The target is bacteriophage lambda head decoration protein D, from Negativicutes.

Target sequence: MSMHEVIENATSFDELLAGPEITPLTKNILLKKGTAYKRGMLITEQKTASTQTAAGGVADYVLKDDIDLTEAGEDTAGTVYVSGRFNREKIVLAEGDTVEAHEAELRLRNILFTSLK

Starting nanobody, numbered sequentially along the chain: QVQLQESGGGLVQAGGSLRLSCAASGRTSTIKDIGWFRQAPGKEREFVAAIKLSDGSTKYVDSVKGRFTISRDNSKNTVYLEMNSLKPEDTAVYYCGAFLNDGRISSNENMYFYWGQGTQVTVSS

Backbone model:
Amino acid sequence: MSMHEVIENATSFDELLAGPEITPLTKNILLKKGTAYKRGMLITEQKTASTQTAAGGVADYVLKDDIDLTEAGEDTAGTVYVSGRFNREKIVLAEGDTVEAHEAELRLRNILFTSLK
Amino acid sequence: QVQLQESGGGLVQAGGSLRLSCAASGRTSTIKDIGWFRQAPGKEREFVAAIKLSDGSTKYVDSVKGRFTISRDNSKNTVYLEMNSLKPEDTAVYYCGAFLNDGRISSNENMYFYWGQGTQVTVSS
Repeated sequence: MSMHEVIENATSFDELLAGPEITPLTKNILLKKGTAYKRGMLITEQKTASTQTAAGGVADYVLKDDIDLTEAGEDTAGTVYVSGRFNREKIVLAEGDTVEAHEAELRLRNILFTSLK
Repeated sequence: QVQLQESGGGLVQAGGSLRLSCAASGRTSTIKDIGWFRQAPGKEREFVAAIKLSDGSTKYVDSVKGRFTISRDNSKNTVYLEMNSLKPEDTAVYYCGAFLNDGRISSNENMYFYWGQGTQVTVSS
């Protein structure tokens, strides 16, 4: 059975996906070893391996799945959303960061935020 | 892989005290911080206190400052929450969580990767 991008899953149990207005498409990217990643993190794509977006950084994607790479021997593929409409309250941010700081740059990638509260 | 186990919960009269323990096992060297969160019936899980295992620095939610103290015993891979002057509104299931990344202590439950099963604290008036 192969994994495919799935357009019918525009909402989710954990309320990270916030609606169908933009299809939540995915791809795999290489994540840098030595740390842990949580579903809903903003991710900054880098030439070698990608990391969680830092405050003041440029966000590219939203991470789809948890992955613990703290003791990984090598950088490892993870799945990111490349488009979609997301609940801003469920985005997982580095300390001192905000969704507002990244909203304009992510809109250019068809990644939009709303509040479900 | 990290496993966390809470203990020390129970029933106590208002004004009383309890000491909760969070014992870590497995790959404990990956843990940077241990945080305590609590969830009352019908409410969302909320931050209580956390401690950075490397230097012992702490963070508390305002409603528990002066009443609760978080501490560590790295030789036993255990973090403690001493709860004094307990009030009925402190009644909740208390969970400990493990934060695995470098950085400042986070009060956001979504940043914690591994969780215990919880221990009930009930404060009667």

All structures and outcomes here are computed, so every statement about binding rests on a prediction and none on a measurement.

## Step 1: Positions 104, 110 and 113

Changing the binder's arginine 104 to proline, asparagine 110 to arginine and phenylalanine 113 to alanine is expected to hurt greatly, and the starting design remains the reference. In these CDR3 positions, Arg104 rests against the target's Glu95, Asn110 against its Val92, and Phe113 against its Ala36, Lys38, Asp66, Ile67 and Asp68. The variant cannot be placed reliably. Losing such a widely engaged ring is a plausible cause, but the three effects cannot be separated.

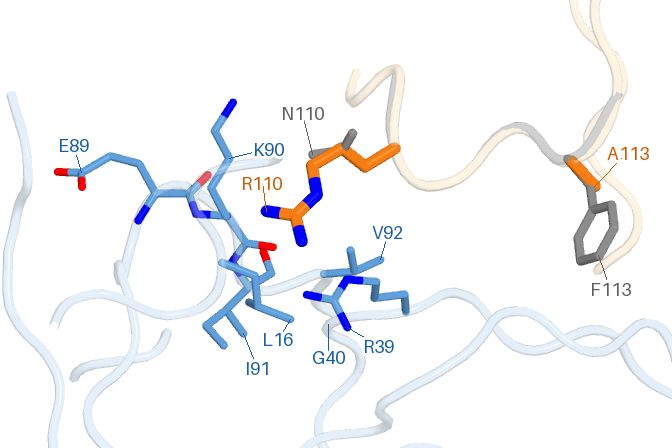
Phenylalanine 113 to alanine and asparagine 110 to arginine, overlaid on the earlier pose, with old side chains in gray, new ones in orange and target residues, including Lys90, Ile91 and Val92, in blue. Here and below, any dashes link polar atoms that lie close in one sampled model; only those that persist from model to model count as bonds in the text.

## Step 2: Position 101

With asparagine 101 changed to threonine, the binder comes out far behind in the prediction. Asn101, in CDR3, forms hydrogen bonds with the target's Thr35 and the backbone of its Ala36, whereas the variant has no dependable binding mode. Threonine is also polar, but its shorter, branched side chain probably cannot reproduce the reach and geometry of the amide.

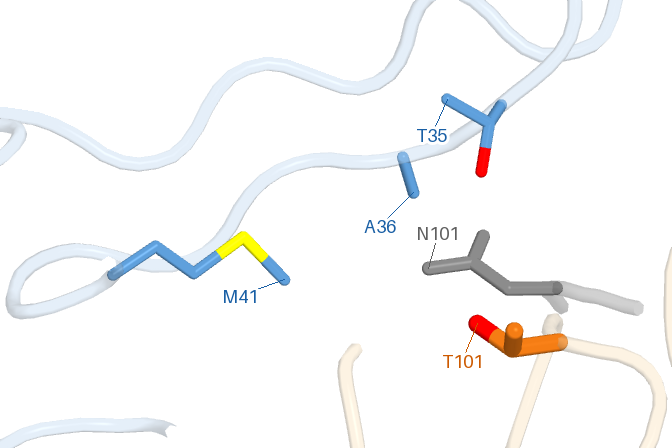
Asparagine 101 to threonine, near the target's Thr35, Ala36 and Met41.

## Step 3: Position 110

Asparagine 110 to glycine is expected to help greatly, and this variant becomes the reference. Where asparagine lies against the target's Val92, glycine only grazes Val92 and Lys38. The binder's neighbouring Met111, however, gains a contact with the target's Gln52. Removing the side chain may relieve crowding, or allow a backbone conformation that seats the loop better.

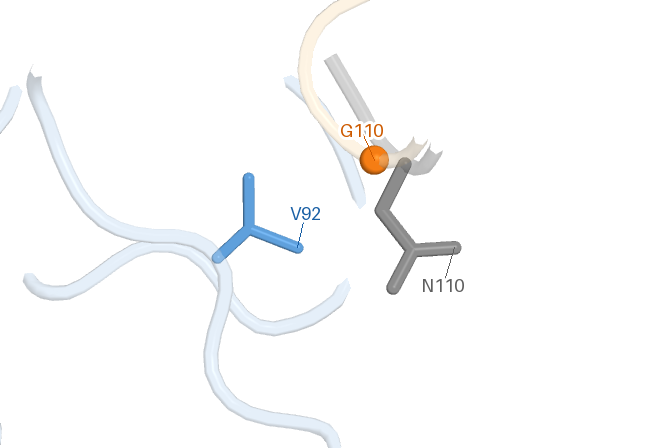
Asparagine 110 to glycine, beside the target's Val92.

## Step 4: Position 107

Serine 107 to threonine leaves the prediction essentially unchanged and is not kept. Serine makes only marginal contact with the target's Glu95, while threonine forms a hydrogen bond to it through its backbone. This additional CDR3 contact brings no evident advantage.

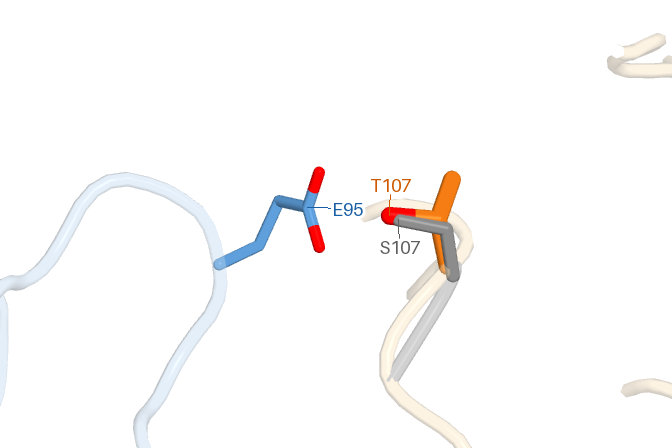
Serine 107 to threonine, beside the target's Glu95.

## Step 5: Positions 100, 106 and 110

Together, leucine 100 to arginine, serine 106 to alanine and glycine 110 to aspartate come out far behind in the prediction. In the reference's CDR3, Leu100 sits against the target's Ala36 and Thr70, Ser106 brushes its Glu95, and Gly110 lies near its Lys38 and Val92. The variant's position on the target is uncertain. Charges next to small nonpolar surfaces may be costly, although no single substitution can be blamed.

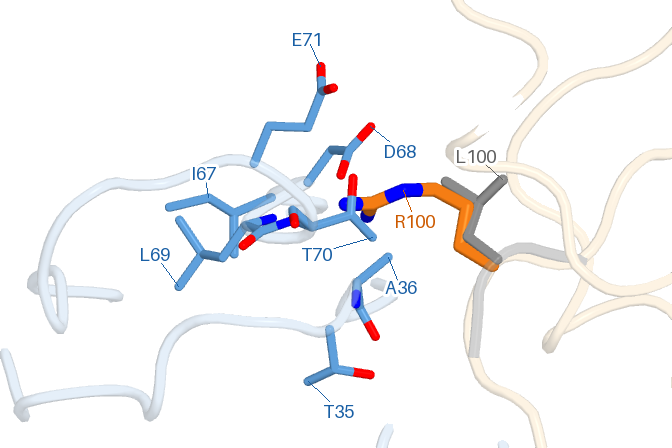
Leucine 100 to arginine, overlaid on the earlier pose near the target's Ala36, Asp68, Thr70 and Glu71.

## Step 6: Positions 100, 110 and 113

A variant combining leucine 100 to arginine, glycine 110 to threonine and phenylalanine 113 to lysine is expected to hurt binding severely. No reliable complex emerges. Leu100 and Phe113 both cover the target's Ala36, so replacing them removes much of the local hydrophobic contact, while threonine restores bulk near the target's Val92. The acidic target residues nearby, Asp66 and Asp68, are apparently not enough to make this more basic combination favourable.

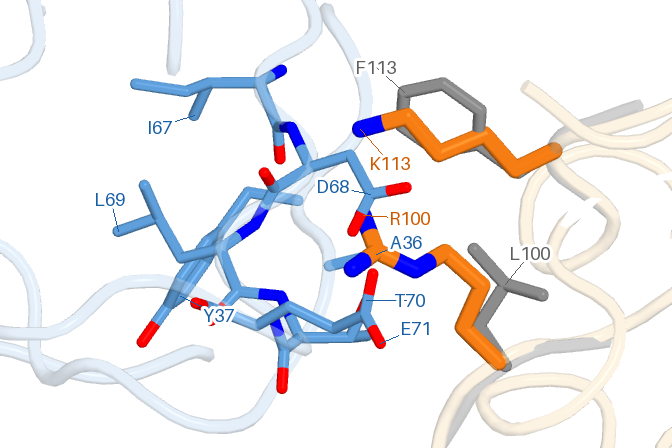
Phenylalanine 113 to lysine and leucine 100 to arginine, overlaid on the earlier pose near the target's Ala36, Ile67, Asp68 and Thr70.

## Step 7: Positions 99, 104 and 107

Phenylalanine 99 to histidine, arginine 104 to proline and serine 107 to threonine jointly come out ahead in the prediction, and all three enter the reference. Neither residue at CDR3 position 99 has a persistent target contact. Pro104 rests against the target's Glu95, as arginine did, and Thr107 again bonds to that glutamate through its backbone.

Because threonine alone made no difference in step 4, the gain probably involves position 99, position 104 or the combination. Proline may stiffen the loop usefully, but its effect is not isolated. Its presence here also suggests that it was not the main problem in step 1.

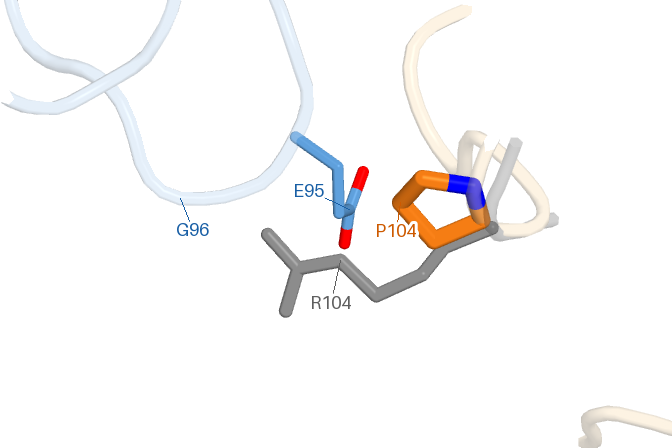
Arginine 104 to proline, near the target's Glu95 and Gly96.

## Step 8: Position 112

For tyrosine 112 to glycine, the prediction puts the variant far behind the reference. Tyr112, in CDR3, forms a backbone hydrogen bond with the target's Lys38. Glycine could in principle do the same, yet the variant has no well-defined placement. The lost ring may support the loop's shape, or the added flexibility may unsettle the backbone that makes the bond.

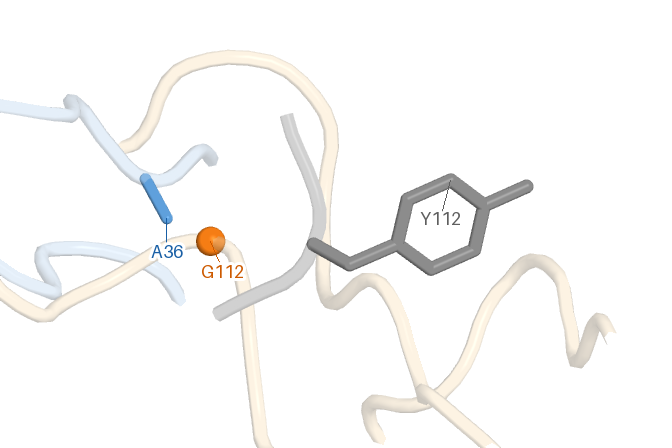
Tyrosine 112 to glycine, overlaid on the earlier pose near the target's Ala36.

## Step 9: Positions 100, 101 and 113

Substituting leucine 100 to phenylalanine, asparagine 101 to leucine and phenylalanine 113 to asparagine is expected to hurt greatly. All three original residues meet the target's Ala36, and the variant cannot be positioned with confidence. Leucine lacks the amide with which Asn101 bonds to the target, while asparagine lacks the broad face of Phe113. Either loss could matter, as could the extra bulk at position 100.

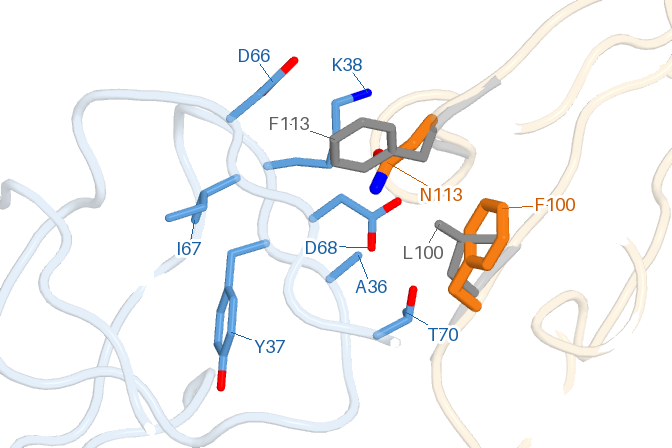
Phenylalanine 113 to asparagine and leucine 100 to phenylalanine, overlaid on the earlier pose near the target's Ala36, Lys38, Asp68 and Thr70.

## Step 10: Position 110

Glycine 110 to tyrosine comes out far behind in the prediction. The light contact with the target's Lys38 and Val92 gives way to an unreliable complex. Together with step 3, this suggests that the site has little room or needs glycine's backbone freedom: asparagine is accommodated, glycine is preferred, and a large ring is poorly tolerated.

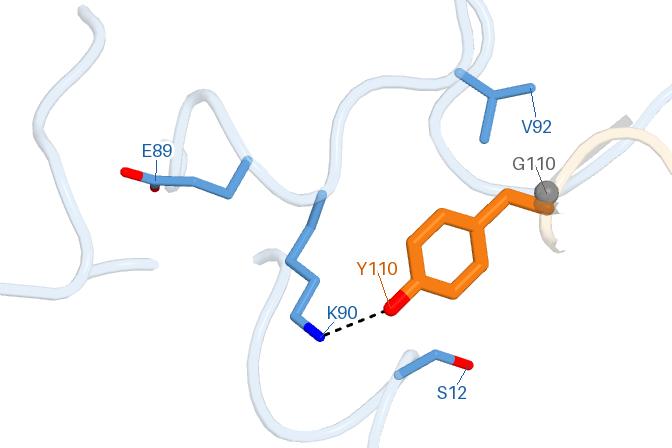
Glycine 110 to tyrosine, near the target's Ser12, Glu89, Lys90 and Val92.

## Step 11: Positions 100, 104 and 105

When leucine 100 to histidine, proline 104 to leucine and isoleucine 105 to glutamate are combined, they are expected to hurt substantially. The arrangement of the two proteins becomes uncertain. Histidine puts a polar ring where leucine meets the target's Ala36 and Thr70. Leucine removes proline's constraint beside the target's Glu95, which Ile105 skims and a glutamate could repel. These explanations remain untested individually.

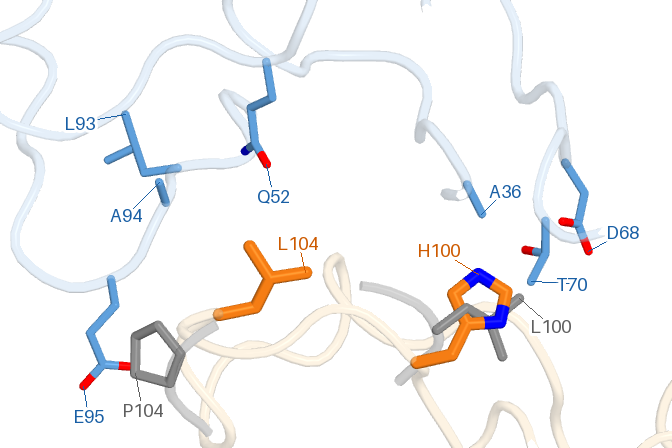
Leucine 100 to histidine and proline 104 to leucine, with the target's Ala36, Thr70 and Glu95 among the residues drawn.

## Step 12: Position 100

On its own, leucine 100 to phenylalanine comes out far behind in the prediction. Phenylalanine keeps the contacts with the target's Ala36 and Thr70 and adds a backbone hydrogen bond to its Thr35. However, the binder's Asn101 loses its bond to the backbone of the target's Ala36. The larger ring probably displaces its neighbour, which would agree with the sensitivity of position 101 in step 2. Hydrophobicity alone does not seem sufficient here.

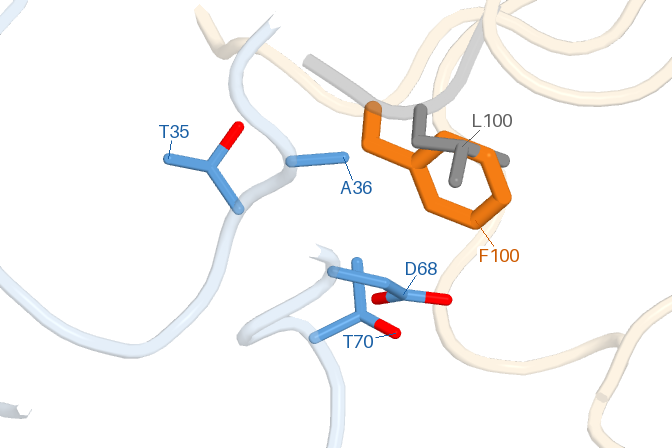
Leucine 100 to phenylalanine, near the target's Thr35, Ala36, Asp68 and Thr70.

## Step 13: Positions 59, 108 and 111

Lysine 59 to tyrosine, asparagine 108 to valine and methionine 111 to tryptophan are together expected to hurt greatly. Lys59, in CDR2, forms a salt bridge with the target's Glu95. In CDR3, Asn108 lightly contacts the target's Ile91, Val92 and Leu93, and Met111 fits against its Met41, Gln52 and Val92. The variant finds no convincing placement. Tyrosine cannot preserve the charge pair, and rigid tryptophan may not fit where methionine bends, but their separate effects are unknown.

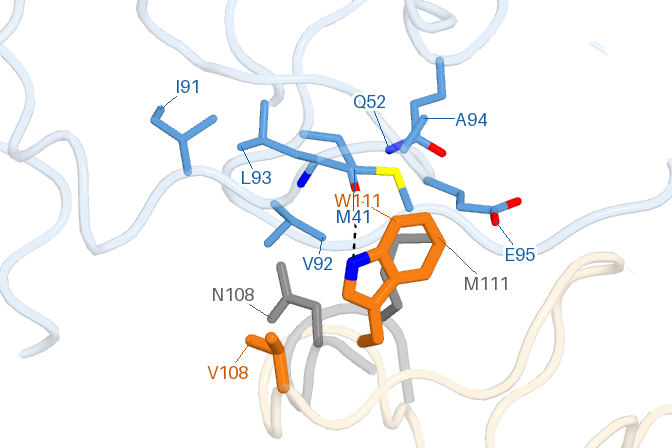
Methionine 111 to tryptophan and asparagine 108 to valine, near the target's Met41, Gln52, Val92 and Leu93.

## Step 14: Position 107

Reverting threonine 107 to serine is expected to make no real difference, so the reference keeps threonine. Both residues now form the backbone hydrogen bond to the target's Glu95. In this loop, therefore, neither that bond nor the gain of step 7 appears to require threonine's methyl group.

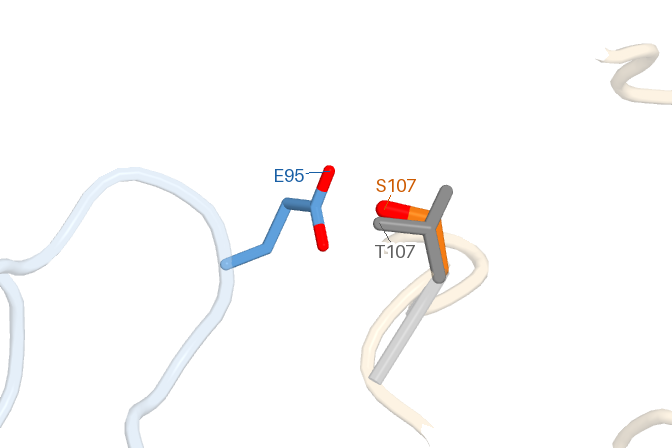
Threonine 107 to serine, beside the target's Glu95.

## Step 15: Position 105

With isoleucine 105 changed to threonine, the binder comes out level in the prediction, and isoleucine is retained. Either side chain has only a glancing contact with the target's Glu95. This CDR3 position seems peripheral enough to accept a smaller, more polar residue.

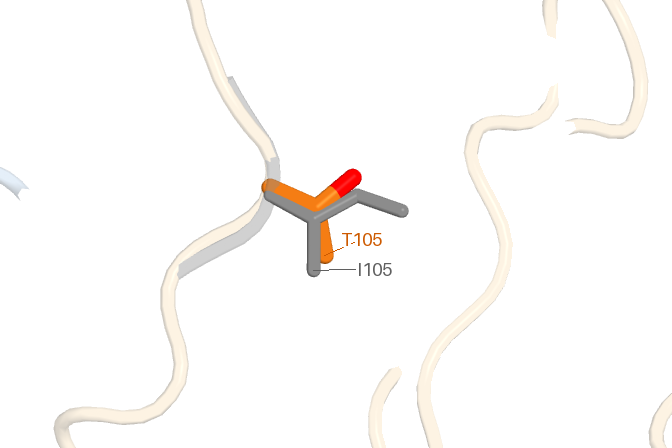
Isoleucine 105 to threonine, with no target residue close enough to be drawn.

## Step 16: Position 30

Threonine 30 to asparagine, in CDR1, is expected to hurt and is not kept. Threonine lies against the target's Thr70 and Glu71, and asparagine preserves both contacts while adding hydrogen bonds to them. The contacts thus do not explain the loss. One possibility is that the new bonds do not repay the cost of taking the amide out of water.

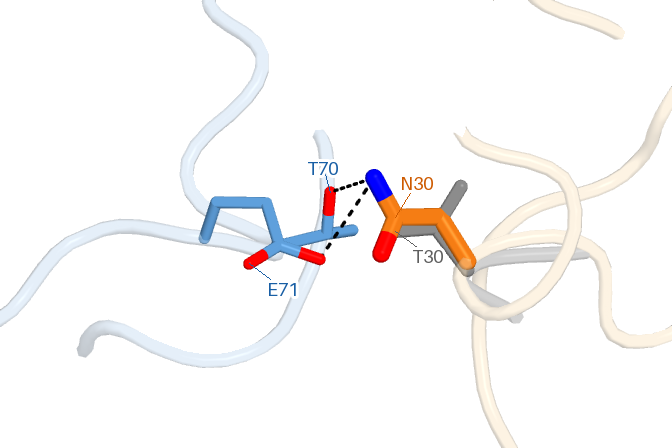
Threonine 30 to asparagine, beside the target's Thr70 and Glu71.

## Step 17: Position 27

Arginine 27 to serine, also in CDR1, comes out ahead in the prediction and becomes the reference. Arginine lies along the target's Glu71 and forms a salt bridge with it, whereas serine makes just a hydrogen bond. The gain is not obvious from these contacts. An exposed salt bridge may be worth little, and serine may satisfy the glutamate without immobilising a long, flexible side chain.

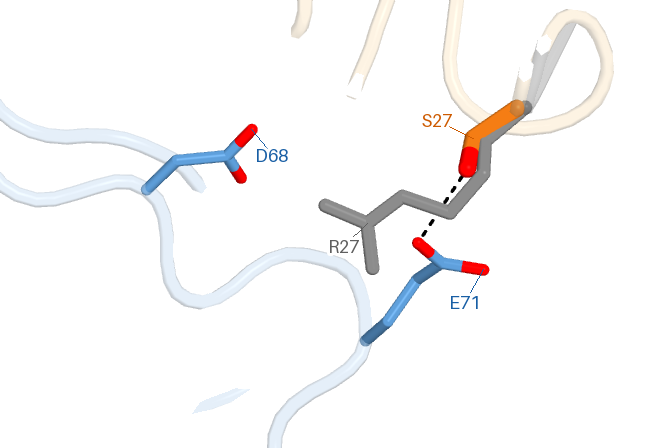
Arginine 27 to serine, near the target's Asp68 and Glu71.

## The resulting design

The best design overall is that of step 17: QVQLQESGGGLVQAGGSLRLSCAASGSTSTIKDIGWFRQAPGKEREFVAAIKLSDGSTKYVDSVKGRFTISRDNSKNTVYLEMNSLKPEDTAVYYCGAHLNDGPISTNEGMYFYWGQGTQVTVSS

It carries arginine 27 to serine, phenylalanine 99 to histidine, arginine 104 to proline, serine 107 to threonine and asparagine 110 to glycine. It comes out far ahead of the starting nanobody in the prediction, with a confidently modelled interface in which the backbone of Gly110 also bonds to the target's Lys38.

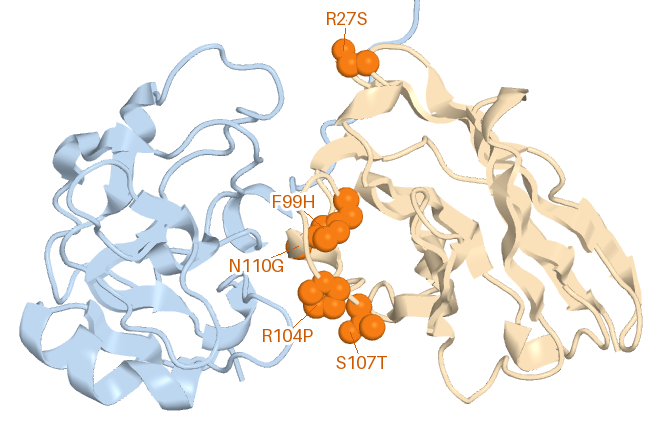
The final complex, with the target in pale blue, the binder in pale orange and side chains that differ from the start as orange spheres.

## What the target asks of a binder

The predictions favour an interface carried mainly by CDR3. Against the target's Thr35, Ala36 and Thr70, they favour an aliphatic leucine at binder position 100 and an asparagine amide at 101. Near the target's Lys38 and Val92, they favour glycine at 110 and the retention of Tyr112. The binder's Phe113 spans the target's Ala36, Lys38 and Asp66 to Asp68, and its Met111 covers the target's Met41, Gln52 and Val92. Both appear worth keeping, as does the salt bridge from its Lys59 to the target's Glu95, although none was changed alone. The binder's Tyr114, which bonds to the target's Asp68, was never varied.

At the target's Thr70 and Glu71, the predictions favour small hydroxyl side chains, serine at binder position 27 and threonine at 30. Near the target's Glu95 there is more latitude: binder position 105 accepts isoleucine or threonine and 107 serine or threonine, while Pro104 and the non-contacting His99 are supported only as part of a group. The predictions argue against large rings at 100 and 110, threonine at 101 and glycine at 112, and against assuming that an extra hydrogen bond or salt bridge improves a design.